The binder covered a face of an Aspergillus beta/gamma crystallin "Greek key" domain-containing protein, made of strands and their flanking loops. It was a 92-residue minibinder that touched this surface mostly through its second and third helices. All structures and changes in binding here came from computation, not measurement.

Target: MVKVSQLTPLAAVLSGLASAASAQIGFCTDVNFGGTCINFPIVSDTCVDFKGGLTLLYHEVSSVIVPAGFICELYHDYGCTSSSITLLQGRWKGLFSVPNGSGSTMNFNDLTASFSCSPI

Starting binder: NPMEELPGMVQEMLRAMREAFDEAVERGLSLQDAVQAAGRAYQEHLRKLQRRFEDAFDDGVTEEDLKEAQRINHKAFLAQKRELVQEYLAAQ

Here is the predicted structure of the unmutated complex.
């Protein structure tokens, strides 16, 4: 006779732990997702500076992958308090020509120092 | 004191974001452009907020006060942006 009640609680706990997942934002230092690329887990509404393990991205980002269900802001200075662009979900092959809000484009290539992302 | 003015500044920012977003949509621009227009309105008000606080540093306002005001403003910006996008998508 197996100890069914003991095995059932353990299986349920393991199943719950295995179900956790998080969306990631992708940053690459060259256009078309070239150069050095880092995928970073999104913590909603949290400002992340390009410091420490992200220092290689400081003013070097040329392409970005914003995961489905998210909108992200990329800022020129640390602290998410400066000039910025907003990127909807999608694959952004280059930041040399991003929509500027007036039907034209602007250049944000190699200008990012911090970012934040929000769920939509 | 700019901390006392902060709620009014935030409300002005939220209004400016909605106006910029709605104007872009009325012009037939993409959602991406409309969101960017709202973001530009945010950036303009962020600069105004910073100038107002810095001008008050000689009156006992601190850099910590400015940082707190910036955090409050940033949270409001993110919430408004999300709301504008959600309303747009729901209307499609």

Each variant was built on, and compared with, the best design so far, called the reference. Swaps always name binder residues.

The first variant was D33→F + K81→Y. D33 had hydrogen-bonded to the backbone of target G101 and G103, and K81 had paired with target E73. The result was probably a much worse binder. No reliable pose emerged, perhaps because two polar anchors went at once.

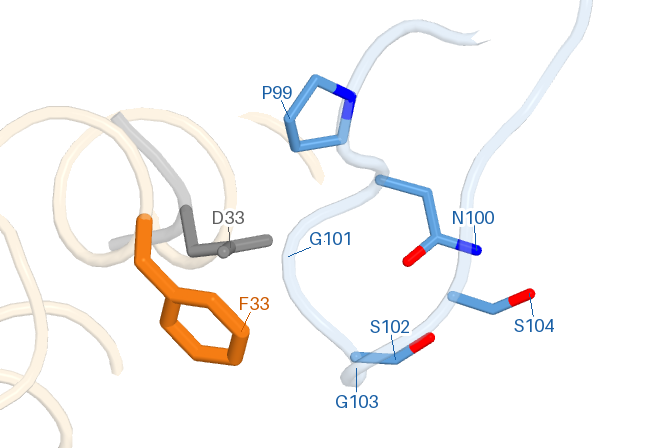
D33→F beside target P99 to S104, with the old side chain gray, the new one orange and the target blue. Each close-up shows one of several predicted models, with close polar atoms joined by dashes; some don't hold up in repeat predictions, and the text doesn't count them.

L31→Y + Q36→H + H74→M replaced a leucine on target L88, a glutamine bonded to target T86's backbone, and a histidine bonded to target Y75 and S116. The prediction came out far worse. The binder could not be placed with confidence, leaving the cause unclear.

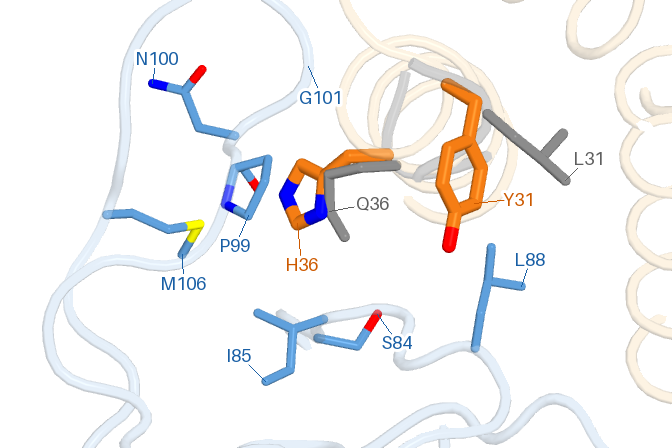
Q36→H and L31→Y near target I85, L88, N100 and G101.

In A24→L + Q36→M, the alanine had no steady contact, while Q36 had lain against target I85, N100 and G101. The modelled grip was much looser. L24 reached target G101 and M36 still packed, but the bond to target T86 vanished, as did D33's to target G101. Greasy contact apparently could not replace backbone hydrogen bonds.

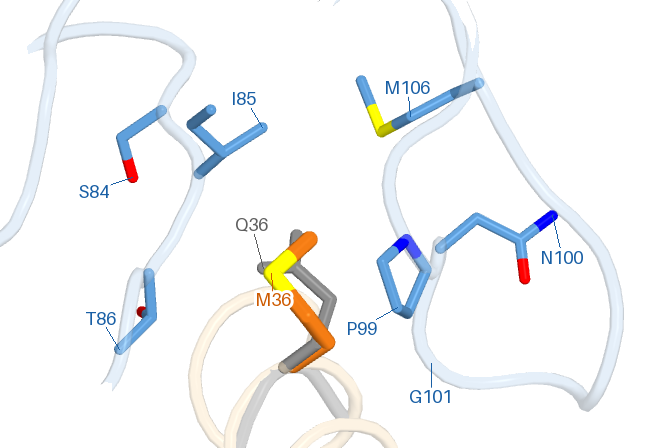
Q36→M among target I85, T86, P99 and N100.

Q32→Y + Q36→V + H74→R changed both glutamines that bonded to target T86's backbone, plus the histidine against target C80. These swaps sharply lowered predicted affinity. R74 found the backbone of target D45, but Y32 and V36 only packed. Losing both bonds to the strand was a plausible cause.

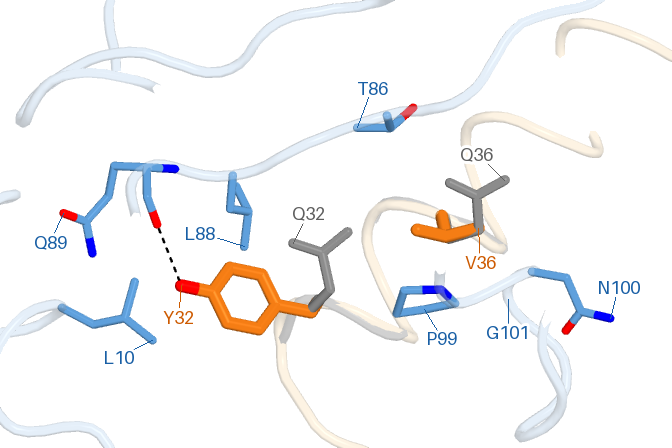
Q32→Y and Q36→V near target T86, L88 and N100, with the old binder laid onto the new pose.

R27→Y + Q32→W + R40→H replaced two arginines bonded to target S102 and a glutamine resting on target L88, W92 and P99. The variant was expected to bind about as strongly as the reference, which stayed. Y27 lost contact, but W32 kept a bond to target T86 while packing on target L87, W92, V98 and P99, and H40 still bonded to target N100. Preserving those backbone bonds may have made the rings tolerable.

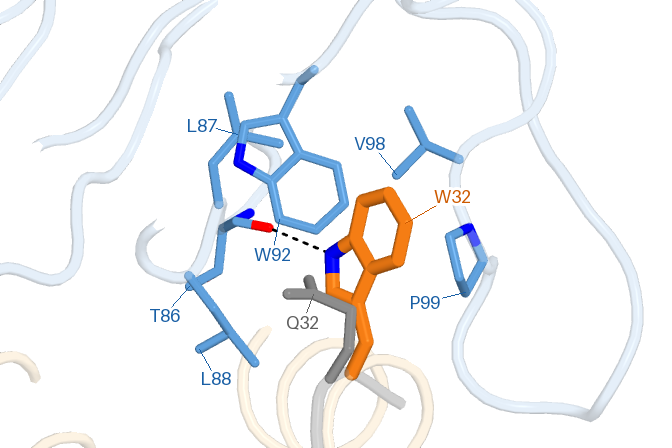
Q32→W against target T86, L87, W92, V98 and P99.

L29→I + D33→L altered two residues lying against the target's G101–G103 loop. This was probably a far poorer binder. It had no trustworthy pose; a leucine side chain cannot accept the hydrogen bonds that this exposed backbone seemed to need.

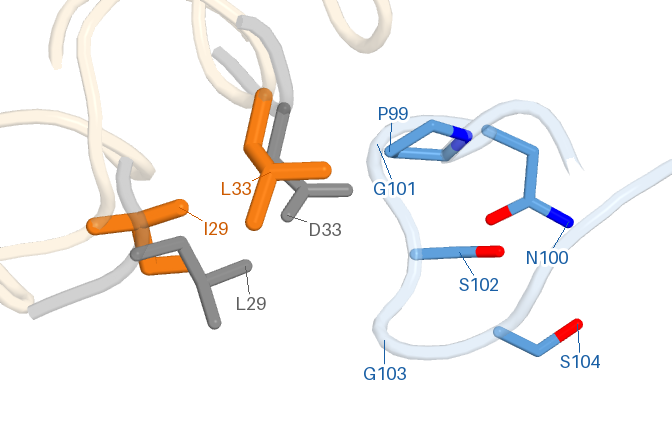
D33→L and L29→I beside target G101, S102 and G103.

R47→E reversed a charge that had no steady partner on the target. The computed verdict was no real difference. E47 found no partner either, which likely explained the indifference.

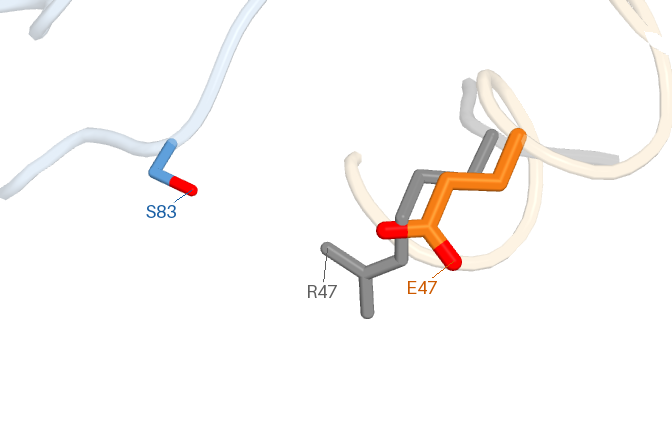
R47→E near target S83.

R82→K changed the arginine that formed a salt bridge with target D45. The predicted grip was neither tighter nor looser. K82 only grazed target P119 and I120, so the bridge seemed dispensable.

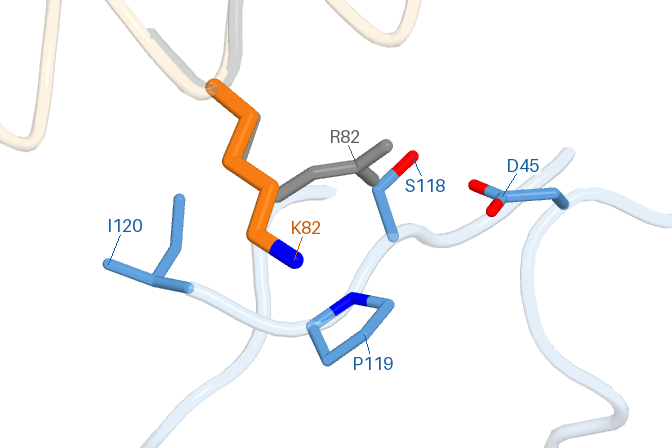
R82→K near target D45, P119 and I120.

L31→A trimmed the side chain resting on target L88. It lowered the expected affinity. Alanine scarcely reached that leucine, and although the binder's V85 moved against it, the lost hydrophobic cover was apparently not made good.

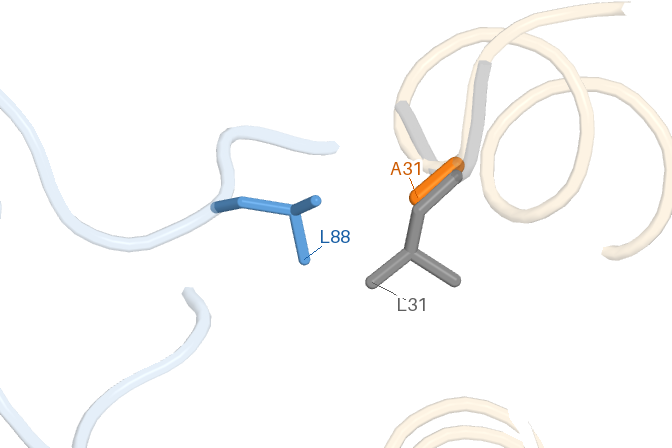
L31→A opposite target L88.

H74→R, now alone, replaced the histidine contacting target Y75, C80 and S116. It was predicted to bind more strongly and became the reference. R74 kept the bond to target S116 and added one to target D45's backbone, probably thanks to its longer reach. The earlier loss with this swap therefore pointed to the accompanying changes at Q32 and Q36.

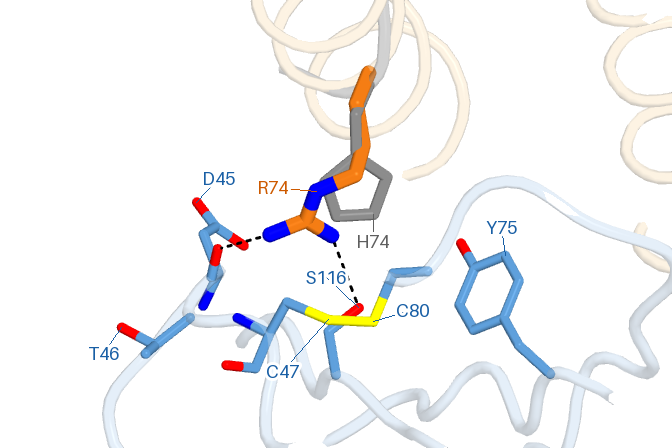
H74→R among target D45, Y75, C80 and S116.

A24→P + Q36→K + A37→I changed two alanines near target G101 and the glutamine then bonded to the backbone of target S84 and T86. The outcome was probably a much weaker binder. K36 held target S84 and I37 still touched target G101, but neither K36 nor Q32 bonded to target T86. Proline may also have disturbed the first helix.

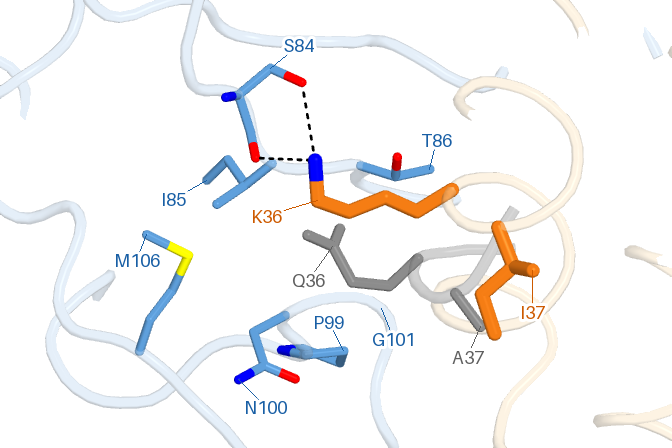
Q36→K and A37→I near target S84, T86 and G101.

R74→Q + K81→H + L89→R altered the arginine bonded to target D45 and S116, the lysine paired with target E73, and a leucine brushing target I120. The forecast was far worse. Without a dependable pose, I could only suspect the joint loss of two long, basic side chains.

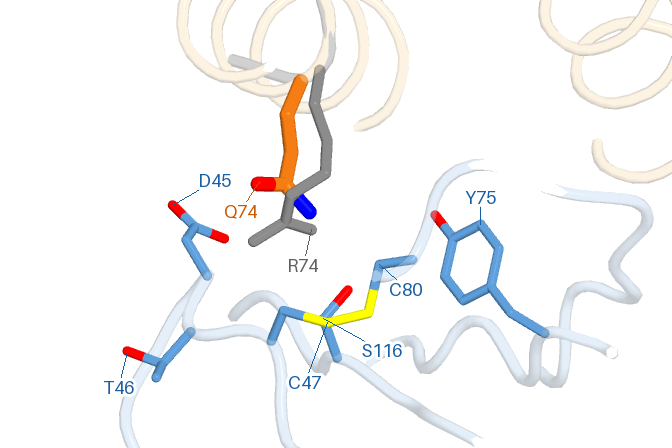
R74→Q near target D45 and S116, with the variant laid onto the earlier design's pose.

In Y42→K + L78→F, the tyrosine had no lasting contact and the leucine had packed only on target D45. The modelled grip tightened, and both swaps were carried forward. K42 formed a salt bridge with target E73, while F78 spread across target D45, I71, E73 and S116 to S118. Either could have outweighed the loss of R74's bond to target S116 and R82's bridge to target D45.

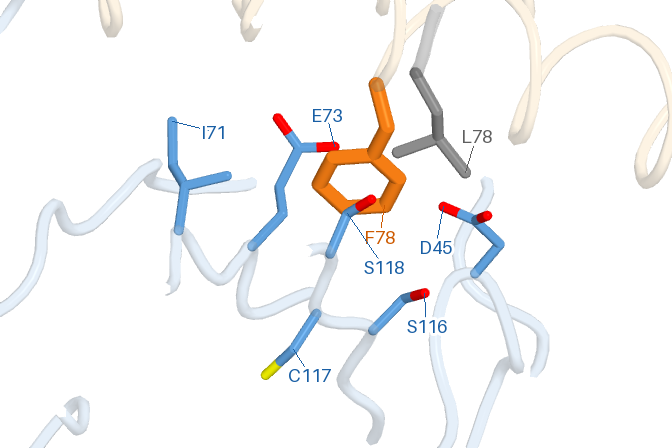
L78→F over target D45, I71, E73 and S116 to S118.

R40→Q + Q70→E + F77→M replaced an arginine bonded to target N100 and S102, a glutamine on target T81, and a ring hardly touching target E73. Together they raised predicted affinity, giving a new reference. Q40 bonded to target S84's backbone, M77 packed on target E73, and E70 lost contact as the binder's Q50 picked up target T81. The fit along the strands may have improved, though no swap could be credited alone.

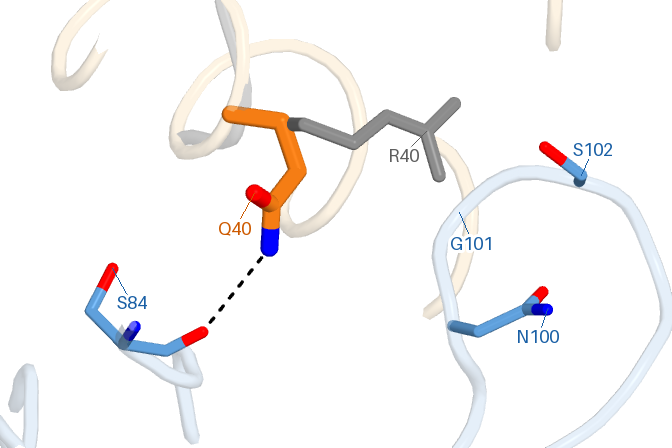
R40→Q between target S84 and N100 to S102.

A37→R + K75→F + K81→L changed residues touching target G101, D45 and E73, respectively. Computed binding roughly matched the reference, and the swaps were not kept. R37 gained a bond to target G101's backbone, F75 stayed on target D45, and L81 retained only target I71. Losing the salt bridge was tolerable here, perhaps because K42 was now available to target E73.

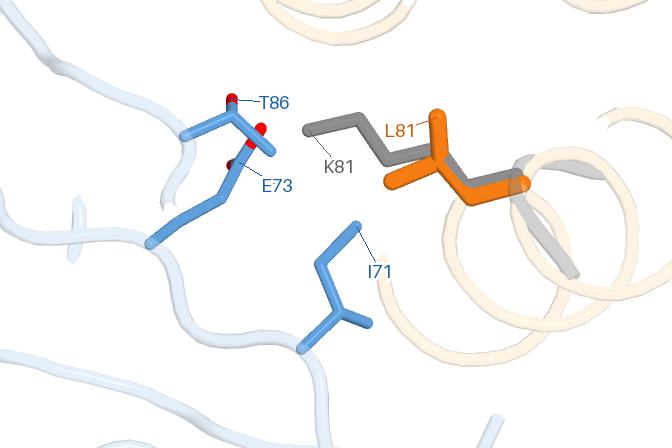
K81→L near target I71, E73 and T86.

L46→R + K75→R + F78→L altered a leucine skimming target C80 and T81, the lysine on target D45, and the broadly packed phenylalanine. This was probably a far worse binder. R46 reached target S82, but R75 and L78 made only glancing contacts. Losing the ring was the likeliest cause, though it was not tested separately.

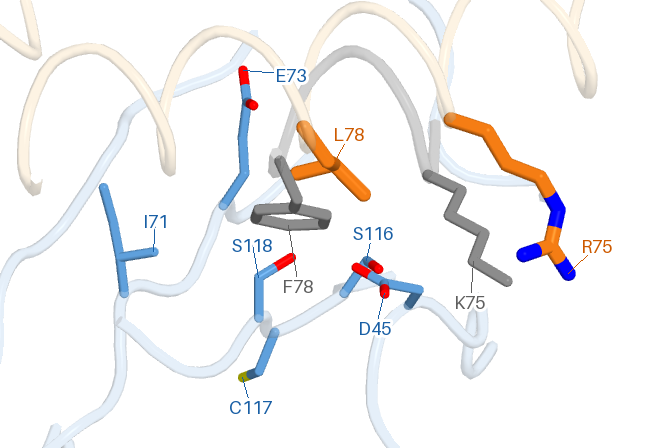
F78→L and K75→R near target D45, I71, E73 and S116 to S118.

R74→L + K75→E + Q86→N replaced residues bonded to the backbone of target D45 and I120, along with the lysine lying on target D45. The prediction showed little difference, so the reference stood. L74 packed on target S116, E75 stayed against target D45, and N86 only brushed target I120. Arginine thus seemed replaceable in this setting, possibly because the new packing compensated.

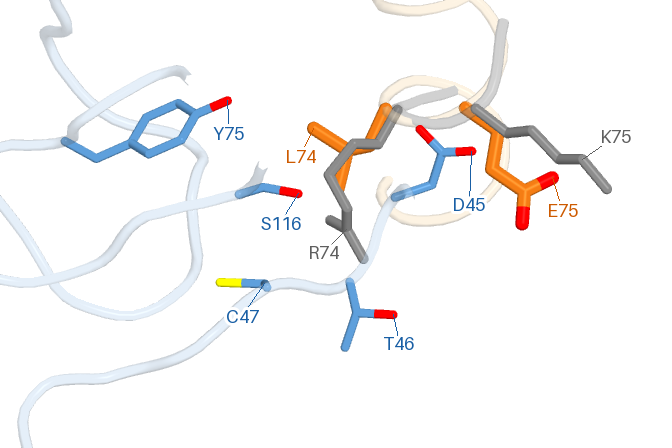
R74→L and K75→E near target D45, C47 and S116.

The best design carried R40→Q + Y42→K + Q70→E + H74→R + F77→M + L78→F. It had a confidently modelled interface and was predicted to bind far better than the start.

Final binder: NPMEELPGMVQEMLRAMREAFDEAVERGLSLQDAVQAAGQAKQEHLRKLQRRFEDAFDDGVTEEDLKEAERINRKAMFAQKRELVQEYLAAQ

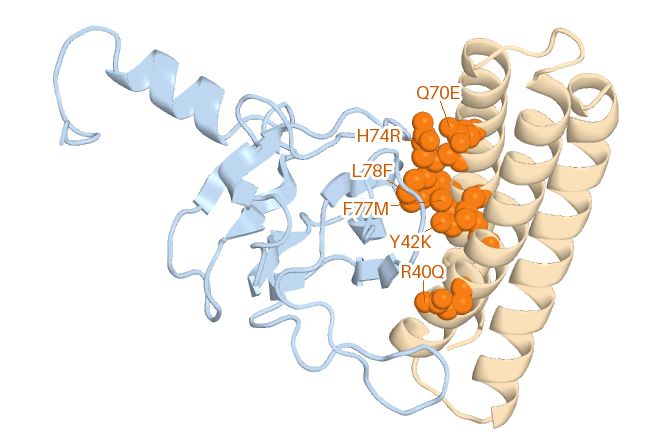
The final complex, with the target pale blue, the binder pale orange and side chains that differ from the start as orange spheres.

Overall, the predictions favored a binder that satisfied this target's exposed backbone. That meant Q32 and Q36 along the target's S84–L88 strand and D33 at its G101–G103 loop, with leucine at binder position 31 covering target L88. Tryptophan was tolerated at 32, but every variant that replaced D33 or Q36 fared much worse, always alongside other swaps.

Elsewhere on the binder, the predictions favored arginine over histidine at 74, a broad aromatic ring at 78 over target I71 and S116 to S118, and a lysine within reach of target E73. Q40 and M77 suited the strands as part of a group, while positions 47 and 82 accepted the changes tried. The things to avoid were shrinking L31 or F78 and trading the backbone bonds of D33 or Q36 for hydrophobic bulk.